# Swapping side chains on a minibinder for a MarR family regulator

The starting design is a 94-residue, three-helix minibinder that lays its first helix across a MarR family transcriptional regulator. Computed structures and interface evaluations, not experiments, stand behind every contact and outcome here.

Target: MSITIDTNTFGFLLTDLARLIRADLDQRIVDEGIGLTPGEARTLLHAARAGEVRQNVLADRMGLEAMTLSTYVDRLEDRGLVQRVSDPSDRRAKLVRLTPAADEALQAIMRATAAVRGRAREGLSEEEWETLRQLLQKVRLNFSPAAEESGRE

Starting binder: GEEEENELAEELAFQILDMDFKLDDAEDLFRDGAPELLPKIKKLKKFFKKFYDEFYENASGEDIEILLEEYYEFKDQFKKIMKAYKEYKKEKEQ

The predicted pose of the binder on its target:
């Protein structure tokens, strides 16, 4: 007799949701018709949210290898949507900066992310949705470097 | 036991998610950077999609050791394609 694996555990739910949400976002980005691949669009969005940061920081935040991120930034720069600028604190480092030309693409991407959120909250009240967000933030704090350091002490 | 199998299955779920994202990024990379390799990555993506659909539909009742062996085979194939991509880029830069 086969042993039943519970696919509703915390880990299974998180990984399944991450996959489903990214797939929905990527399709909506394609549907916006802005001429960017989903990877390019996600890179632009992360760069906008991070502000001016070094490429390696952006790669780390996105979970991307340096070569993959560099390729996305190259393509966005070729389209005039971002530019690399020198870091004032270290000439050898480059920061990723959005140009004004990125505004239209960014607005389209933000519409797609808002639509994903709208789909995700279907069937939930505003209060239930806010509670879910707060609970997830609390769980995330348990994995922060500060929380790990305190637990070891 | 059943608890240990669930832990292995959850770990595999995280690896599947990671591989799915890496395959998408490789397709984006290959489109302009190595178009000759694009069919290989698209074929691997197609087979991997069948694997993870089956994993999430049928994880209960499946032998986790068999699923891990199948996943490692995909991982090895992906590594070979990425190695070919890196070699392709070195030759093109000359």
């Amino acid at each position: 007799m086969s042993i039943t694996i519970d696919t509703n555990t915390f880990g299974f739910l998180l990984t399944d949701l991450a996959r489903l949400i990214r797939a929905d976002l990527d399709q909506r980005i394609v549907d916006e018709g802005i001429g960017l691949t989903p990877g390019e669009a996600r890179t632009l969005l992360h760069a906008a949210r991070a502000g001016e940061v070094r490429q390696n920081v952006l790669a780390d935040r996105m979970g991307l290898e340096a070569m993959t991120l560099s390729t996305y930034v190259d393509r966005l720069e070729d389209r005039g949507l971002v530019q690399r600028v020198s870091d004032p604190s270290d000439r050898r480092a480059k920061l990723v900066r959005l140009t004004p030309a990125a505004d239209e693409a960014l607005q389209a991407i933000m519409r797609a992310t808002a639509a994903v959120r709208g789909r995700a909250r279907e069937g939930l009240s505003e209060e239930e949705w806010e509670t879910l967000r707060q609970l997830l933030q609390k769980v995330r704090l348990n994995f922060s470097p500060a929380a790990e350091e305190s637990g070891r002490e | 036991g059943e608890e240990e199998e669930n832990e292995l299955a959850e770990e595999l779920a995280f690896q599947i998610l990671d591989m799915d994202f890496k395959l998408d990024d490789a397709e984006d990379l290959f489109r302009d950077g190595a178009p000759e390799l694009l069919p290989k990555i698209k074929k691997l993506k197609k087979f991997f999609k069948k694997f993870y659909d089956e994993f999430y539909e049928n994880a209960s009742g499946e032998d986790i050791e068999i699923l891990l062996e199948e996943y490692y085979e995909f991982k090895d194939q992906f590594k070979k394609i990425m190695k070919a991509y890196k070699e392709y880029k070195k030759e093109k830069e000359q």

The early part of helix 1 lies against target Ile5, Phe12 and Thr15. Its middle passes target Arg19 and Arg22, and its far end reaches target Thr37, Tyr72 and Arg75. Helix 2 adds contacts around target Phe12 and Asp16, while helix 3 meets the target's N-terminus and Met67.

Each step swaps binder residues in the baseline, the best design so far. Residues labelled "target" belong to the regulator, and all others to the binder.

## Step 1: Phe21 to Tyr, Leu29 to His, Gly61 to Ser

Phe21 rests on target Arg22, Leu29 lies against target Thr68 and Thr71, and the Gly61 backbone hydrogen-bonds to target Ser2 and Ile3.

The modelled interaction gets weaker. Tyr21 keeps its contact and His29 bonds to the backbone of target Thr68, but backbone bonds to target Arg75 and Ile3 disappear. Those losses may outweigh the gain.

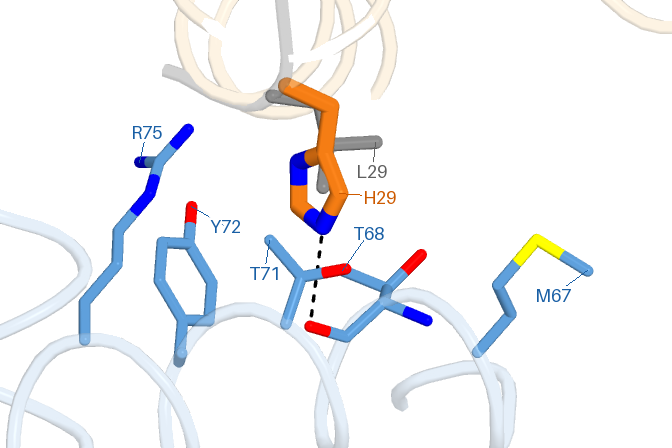
Leu29 to His near target Thr68, Thr71 and Tyr72, with the old side chain gray, the new one orange and target residues blue. In every panel, a dashed line is a polar contact in that particular model; only those that persist from model to model count as bonds in the text.

## Step 2: Leu29 to Arg, Arg31 to Ala, Tyr56 to Phe

Leu29 covers target Thr68 and Thr71, and Arg31 grazes target Thr37. Tyr56, in helix 2, touches target Phe12 and Asp16 and hydrogen-bonds to target Thr15.

The modelled interaction becomes far weaker, and the binder cannot be placed reliably. Arg29 could be repelled by target Arg75, and Phe56 lacks a hydrogen-bonding hydroxyl, but neither effect is isolated.

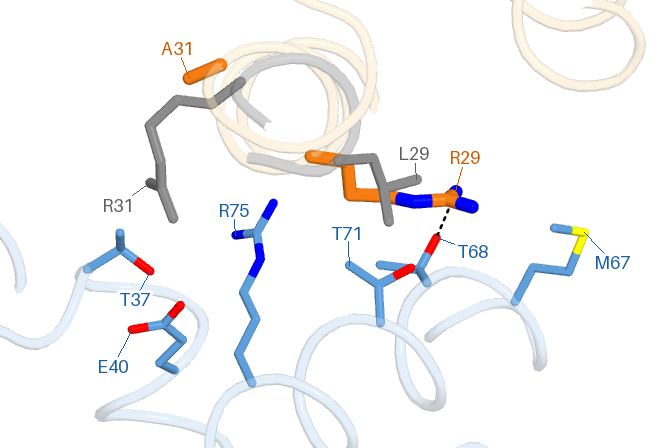
Leu29 to Arg and Arg31 to Ala, with target Thr37, Thr68, Thr71 and Arg75.

## Step 3: Asn6 to Gln

Asn6, early in helix 1, only brushes target Thr4, Ile5 and Asp6.

This single swap strengthens the modelled interaction, and Gln6 enters the baseline. It hydrogen-bonds to the backbone of target Asp6, probably because the extra methylene brings its amide within reach.

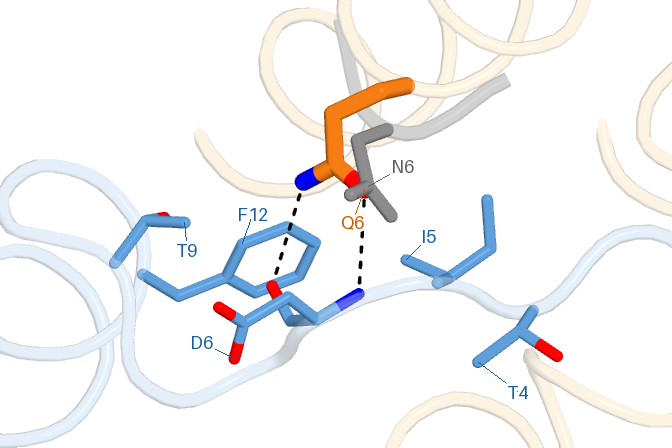
Asn6 to Gln beside target Thr4, Ile5 and Asp6.

## Step 4: Tyr56 to Lys, Ala59 to Val, Lys92 to Asn

Tyr56 contacts target Phe12, Thr15 and Asp16. Ala59, in a loop, touches target Ile5, and Lys92 has no lasting partner.

The modelled interaction is essentially unchanged, so the baseline stays. Lys56 forms a salt bridge with target Asp16 but sits near the positive target Arg19, while Val59 still meets target Ile5. The bridge may just offset the lost ring contacts.

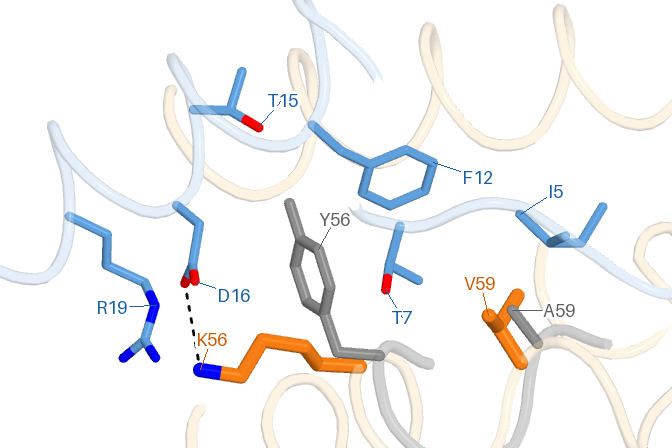
Tyr56 to Lys and Ala59 to Val, with target Ile5, Phe12, Asp16 and Arg19.

## Step 5: Leu17 to Phe

Leu17, midway along helix 1, nestles among target Thr15, Ala18 and Arg19.

A weaker modelled interaction results. Phe17 keeps target Thr15 and Ala18 but loses target Arg19, and a new salt bridge from Asp24 to target Arg22 does not compensate. A flat, rigid ring seems to fit here less well than leucine.

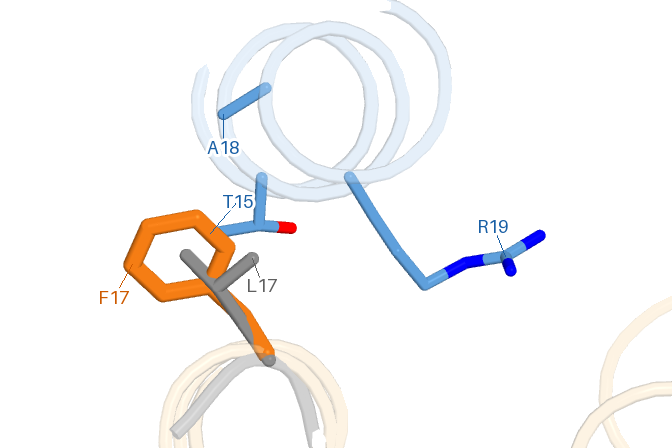
Leu17 to Phe among target Thr15, Ala18 and Arg19.

## Step 6: Asp20 to Glu, Arg31 to Lys, Ala59 to Val

Asp20 lies against target Arg19, Arg31 skims target Thr37, and Ala59 touches target Ile5.

The modelled interaction holds level, and nothing is kept. Glu20 and Val59 retain the same partners, and Lys31 loses only a marginal contact. These swaps preserve charge and character, which likely explains the tie.

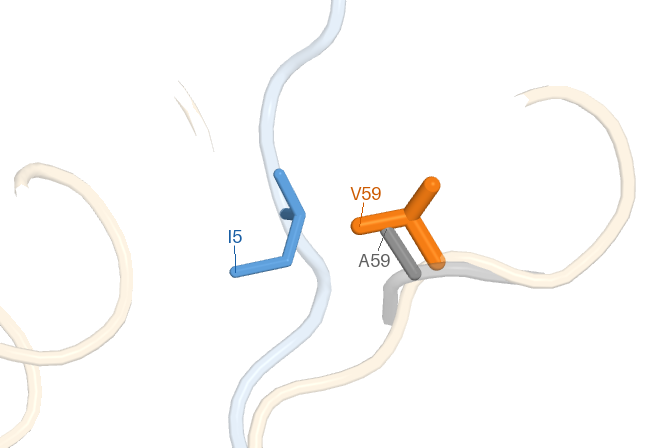
Ala59 to Val next to target Ile5.

## Step 7: Ala9 to Phe, Glu10 to Gly, Asp28 to Leu

Ala9 sits against target Ile5 and Phe12, and Glu10 hydrogen-bonds to target Thr9. Asp28 bonds to target Thr37, Tyr72 and the backbone of target Gly39.

The modelled interaction weakens sharply, leaving no trustworthy arrangement. Any of the swaps could contribute: phenylalanine may crowd a tight spot, glycine destabilizes helices, and leucine's side chain cannot hydrogen-bond.

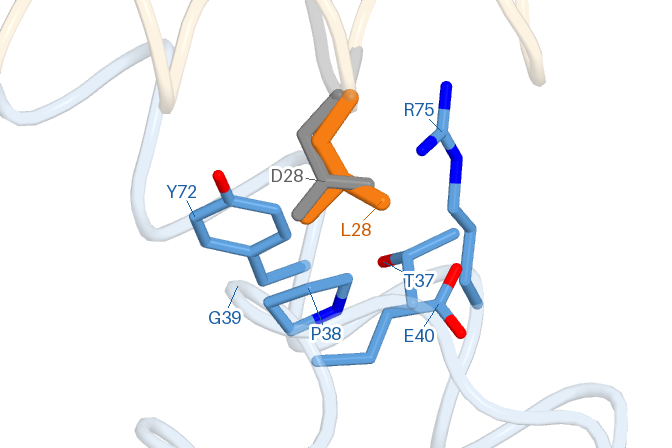
Asp28 to Leu, overlaid on the earlier design's pose, with target Thr37, Gly39 and Tyr72.

## Step 8: Glu10 to Val, Leu29 to Val, Glu62 to Arg

Glu10 contacts target Thr9 and Phe12, Leu29 meets target Thr68 and Thr71, and Glu62 brushes target Ser2.

Little changes in the modelled interaction, and the baseline stands. Val10 trades its hydrogen bond for contact with target Gly11, Val29 adds target Tyr72, and Arg62 stays peripheral. Asp28 gains a salt bridge with target Arg75 but loses target Gly39 and nears the negative target Glu40. Gains and losses plausibly cancel.

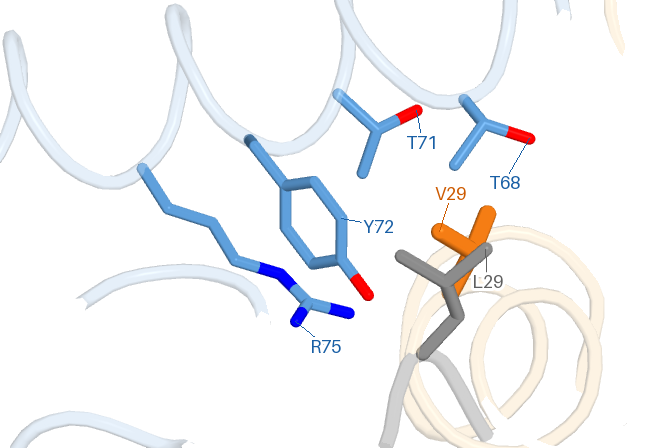
Leu29 to Val beside target Thr68, Thr71 and Tyr72.

## Step 9: Phe14 to His, Asp28 to Asn, Tyr52 to Leu

Phe14 lightly touches target Thr15. Asp28 hydrogen-bonds to target Thr37, Gly39 and Tyr72, and Tyr52, in helix 2, to target Asp16 and Arg19.

The modelled interaction is much weaker, with no dependable placement. Asparagine has nearly aspartate's shape, so the missing charge may matter, though Leu52 also gives up hydrogen bonding and His14 is more polar than its predecessor.

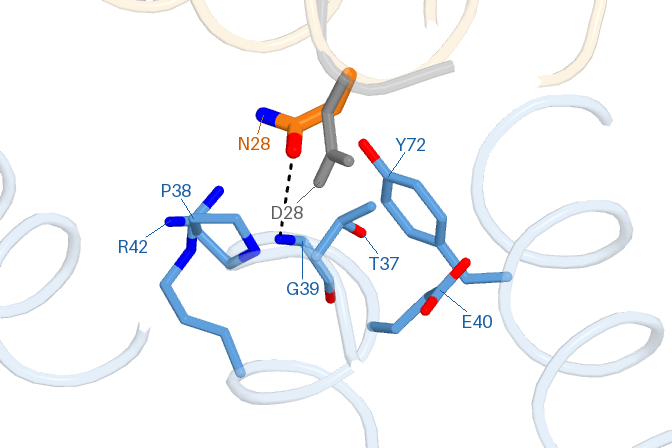
Asp28 to Asn near target Thr37, Gly39 and Tyr72.

## Step 10: Asp28 to Trp, Gly33 to Tyr, Tyr56 to Leu

Asp28 bonds to target Thr37, Gly39 and Tyr72, and Gly33 grazes target Arg75. Tyr56 contacts target Phe12, Thr15 and Asp16.

A large drop in modelled strength follows. Trp28 lies against target Val30, Thr37 and Pro38 without the old hydrogen bonds, Tyr33 reaches target Thr71, and Leu56 merely skims target Thr7. Added bulk apparently cannot replace the polar contacts.

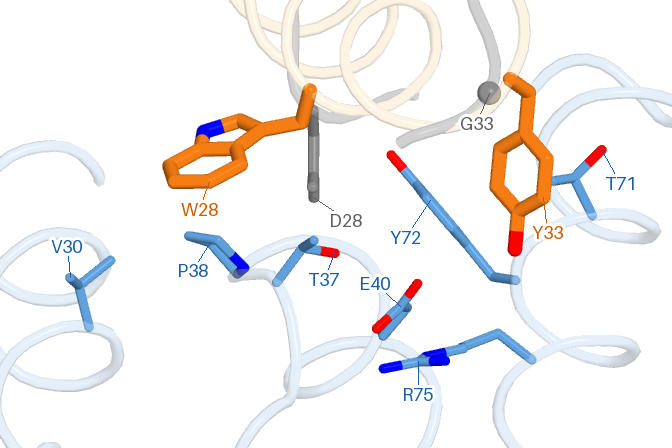
Asp28 to Trp and Gly33 to Tyr, with target Val30, Thr37, Pro38 and Thr71.

## Step 11: Tyr85 to Phe

Tyr85, in helix 3, leans on target Met67.

The modelled interaction is about as strong as before, and tyrosine stays. Phe85 makes the same contact, suggesting that the ring matters more than the hydroxyl in this baseline.

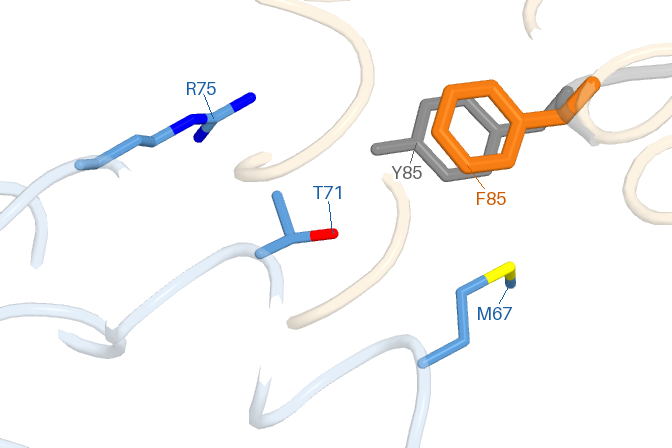
Tyr85 to Phe against target Met67.

## Step 12: Glu5 to Ala, Leu29 to Val, Tyr56 to Lys

Glu5 touches target Ile3, Leu29 covers target Thr68 and Thr71, and Tyr56 meets target Phe12, Thr15 and Asp16.

The modelled interaction gets stronger, and all three swaps join the baseline. Ala5 brushes target Ile5, Val29 sits on target Thr71 and Tyr72, and Lys56 pairs with target Asp16. Asp28 shifts as in step 8, and Gly61 gains a backbone bond to target Ile3. Val29 and Lys56 each appeared in a tied step, so the gain may come from Ala5 or from the combination.

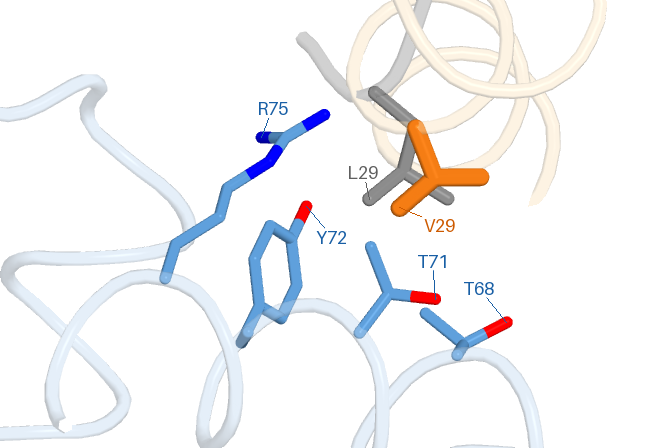
Leu29 to Val with target Thr71, Tyr72 and Arg75.

## Step 13: Ala5 to Leu, Asp25 to Gly, Lys56 to Arg

Ala5 grazes target Ile5, and Lys56 pairs with target Asp16. Asp25 forms salt bridges with target Arg22 and Arg42 and hydrogen-bonds to target Tyr72.

The swaps weaken the modelled interaction. Leu5 remains marginal and Arg56 keeps the salt bridge, but Gly25 makes only faint contact with target Thr68 and Tyr72. Removing a carboxylate from between the target's arginines is the likeliest cost.

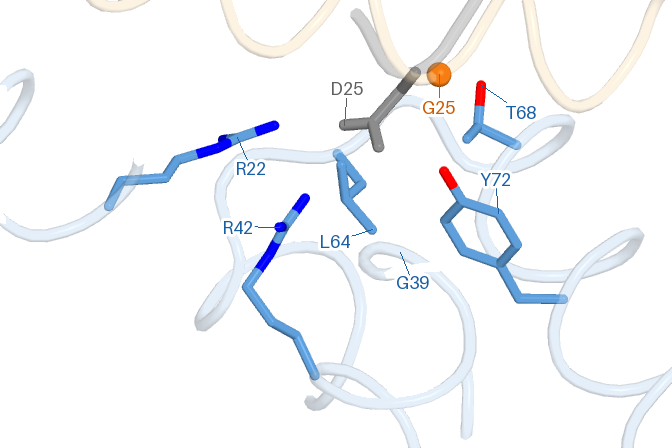
Asp25 to Gly, with target Arg22, Arg42, Thr68 and Tyr72.

## Step 14: Ser60 to Thr

Ser60, in the loop before helix 3, skims target Ser2, Ile3 and Ile5.

The modelled interaction hardly moves, so serine remains. Thr60 touches the same residues just as lightly, and its extra methyl seems to find nothing to fill.

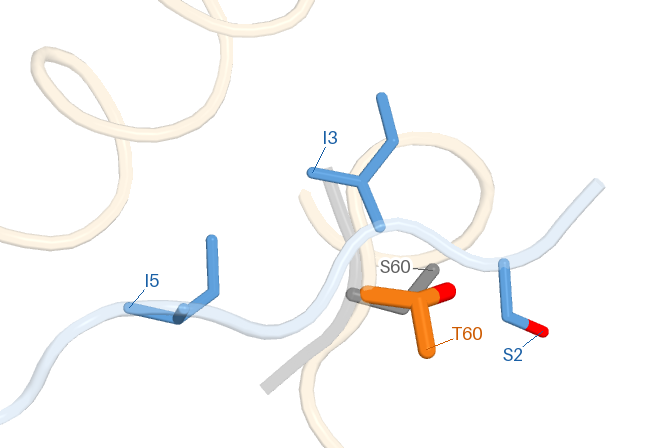
Ser60 to Thr near target Ser2, Ile3 and Ile5.

## Step 15: Asp28 to Glu, Tyr52 to Arg, Gly61 to Val

Asp28 engages target Thr37, Tyr72 and Arg75 but lies close to target Glu40. Tyr52 rests on target Arg19, and Gly61 bonds backbone to backbone with target Ile3.

The modelled interaction strengthens, making this the new baseline. Glu28 keeps target Thr37 and Tyr72, regains target Gly39 and avoids target Glu40, though the bridge to target Arg75 goes. Val61 adds side-chain contact with target Ile3, and Lys22 pairs with target Glu65. These gains probably outweigh the like charges of Arg52 and target Arg19, but no swap can be credited alone.

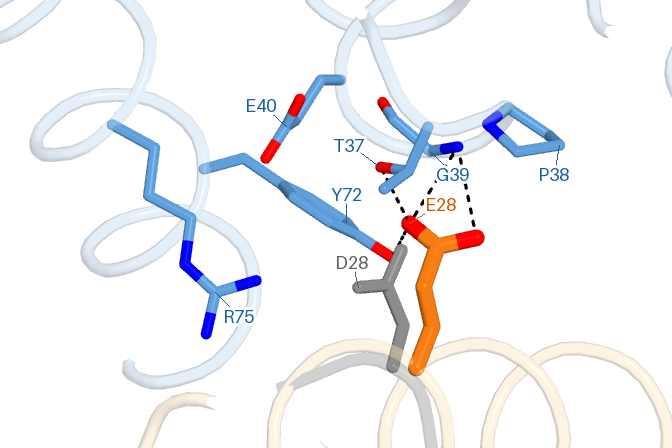
Asp28 to Glu among target Thr37, Gly39, Glu40 and Tyr72.

## Step 16: Ala5 to Val, Ala59 to Leu, Phe78 to Trp

Ala5 brushes target Ile5, Ala59 touches that residue and bonds to its backbone, and Phe78 lies against target Glu65.

The modelled interaction loses strength. Val5 reaches target Ile3 and Trp78 hydrogen-bonds to target Glu65, but Leu59 moves its backbone bond to target Ile3, and Lys56 loses its salt bridge. The larger side chains may displace the target's N-terminal segment.

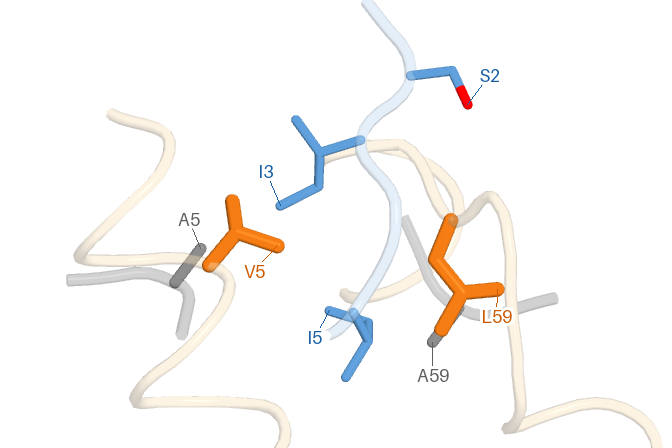
Ala59 to Leu and Ala5 to Val beside target Ser2, Ile3 and Ile5.

## Step 17: Ile16 to Val, Val29 to Tyr, Asp32 to Pro

Ile16 grazes target Arg19, Val29 sits on target Thr71 and Tyr72, and Asp32 skims target Arg75.

The modelled interaction comes out weaker. Val16 has no stable partner, Tyr29 exchanges target Tyr72 for target Thr68, and Pro32 meets target Arg75. Asp20 also loses its salt bridge with target Arg19. A bulky ring or a helix-bending proline could be shifting helix 1.

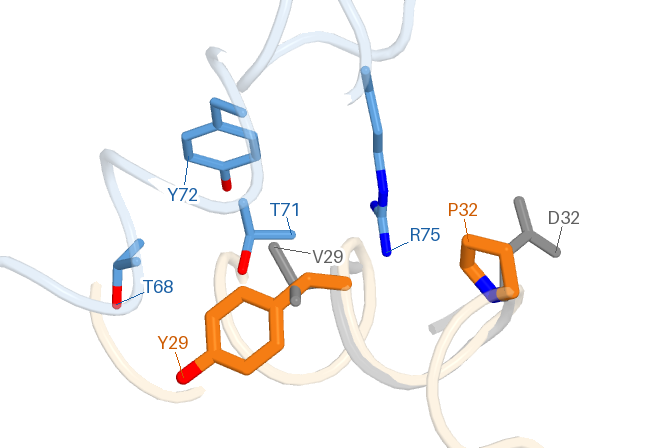
Val29 to Tyr and Asp32 to Pro, with target Thr68, Thr71, Tyr72 and Arg75.

## Step 18: Ala9 to Val, Ile16 to Thr, Phe21 to Leu

Ala9 sits against target Ile5 and Phe12, Ile16 brushes target Arg19, and Phe21 spans target Arg19 and Arg22.

The modelled interaction gets far weaker. Val9 and Thr16 keep their partners, Leu21 retains only target Arg22, and Lys22 parts from target Glu65. These changes do not fully explain so large a drop, though valine and threonine both suit helices less well than the residues they replace.

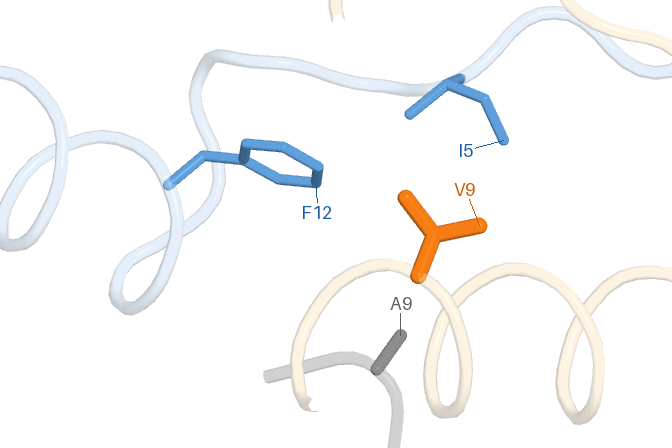
Ala9 to Val against target Ile5 and Phe12.

## The resulting design

The best design comes from step 15 and carries Glu5 to Ala, Asn6 to Gln, Asp28 to Glu, Leu29 to Val, Tyr52 to Arg, Tyr56 to Lys and Gly61 to Val. Its modelled interaction is far stronger than the starting design's, and its interface is confidently predicted.

Final binder: GEEEAQELAEELAFQILDMDFKLDDAEEVFRDGAPELLPKIKKLKKFFKKFRDEFKENASVEDIEILLEEYYEFKDQFKKIMKAYKEYKKEKEQ

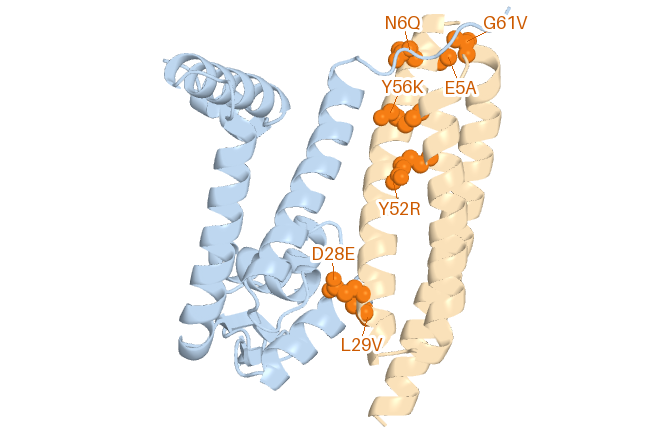
The final complex, with the target pale blue, the binder pale orange and side chains that differ from the start as orange spheres.

## What this target wants

The predictions favor a helix that is largely nonpolar along its early contact face and acidic farther on. Small Ala9 and Ala13 sit against target Phe12, Leu17 fits between target Thr15 and Arg19, and Phe21 covers target Arg19 and Arg22. Asp25 pairs with target Arg22 and Arg42, while a carboxylate at position 28 bonds to target Thr37, Gly39 and Tyr72. Compact, aliphatic Val29 completes this face.

Around that core, the predictions favor Gln6 reaching the backbone of target Asp6, with Ala59 and Val61 holding the target's N-terminal segment. The best design also sets Lys56 against target Asp16, Lys22 against target Glu65 and a ring at position 85 against target Met67.

The modelled interaction weakens with phenylalanine at position 17. It also weakens in every variant that removes the acid at 25 or 28, enlarges Ala9, replaces Phe21, puts a ring or arginine at 29, or makes 56 purely hydrophobic. Those swaps always come with others, so they are less certain things to avoid.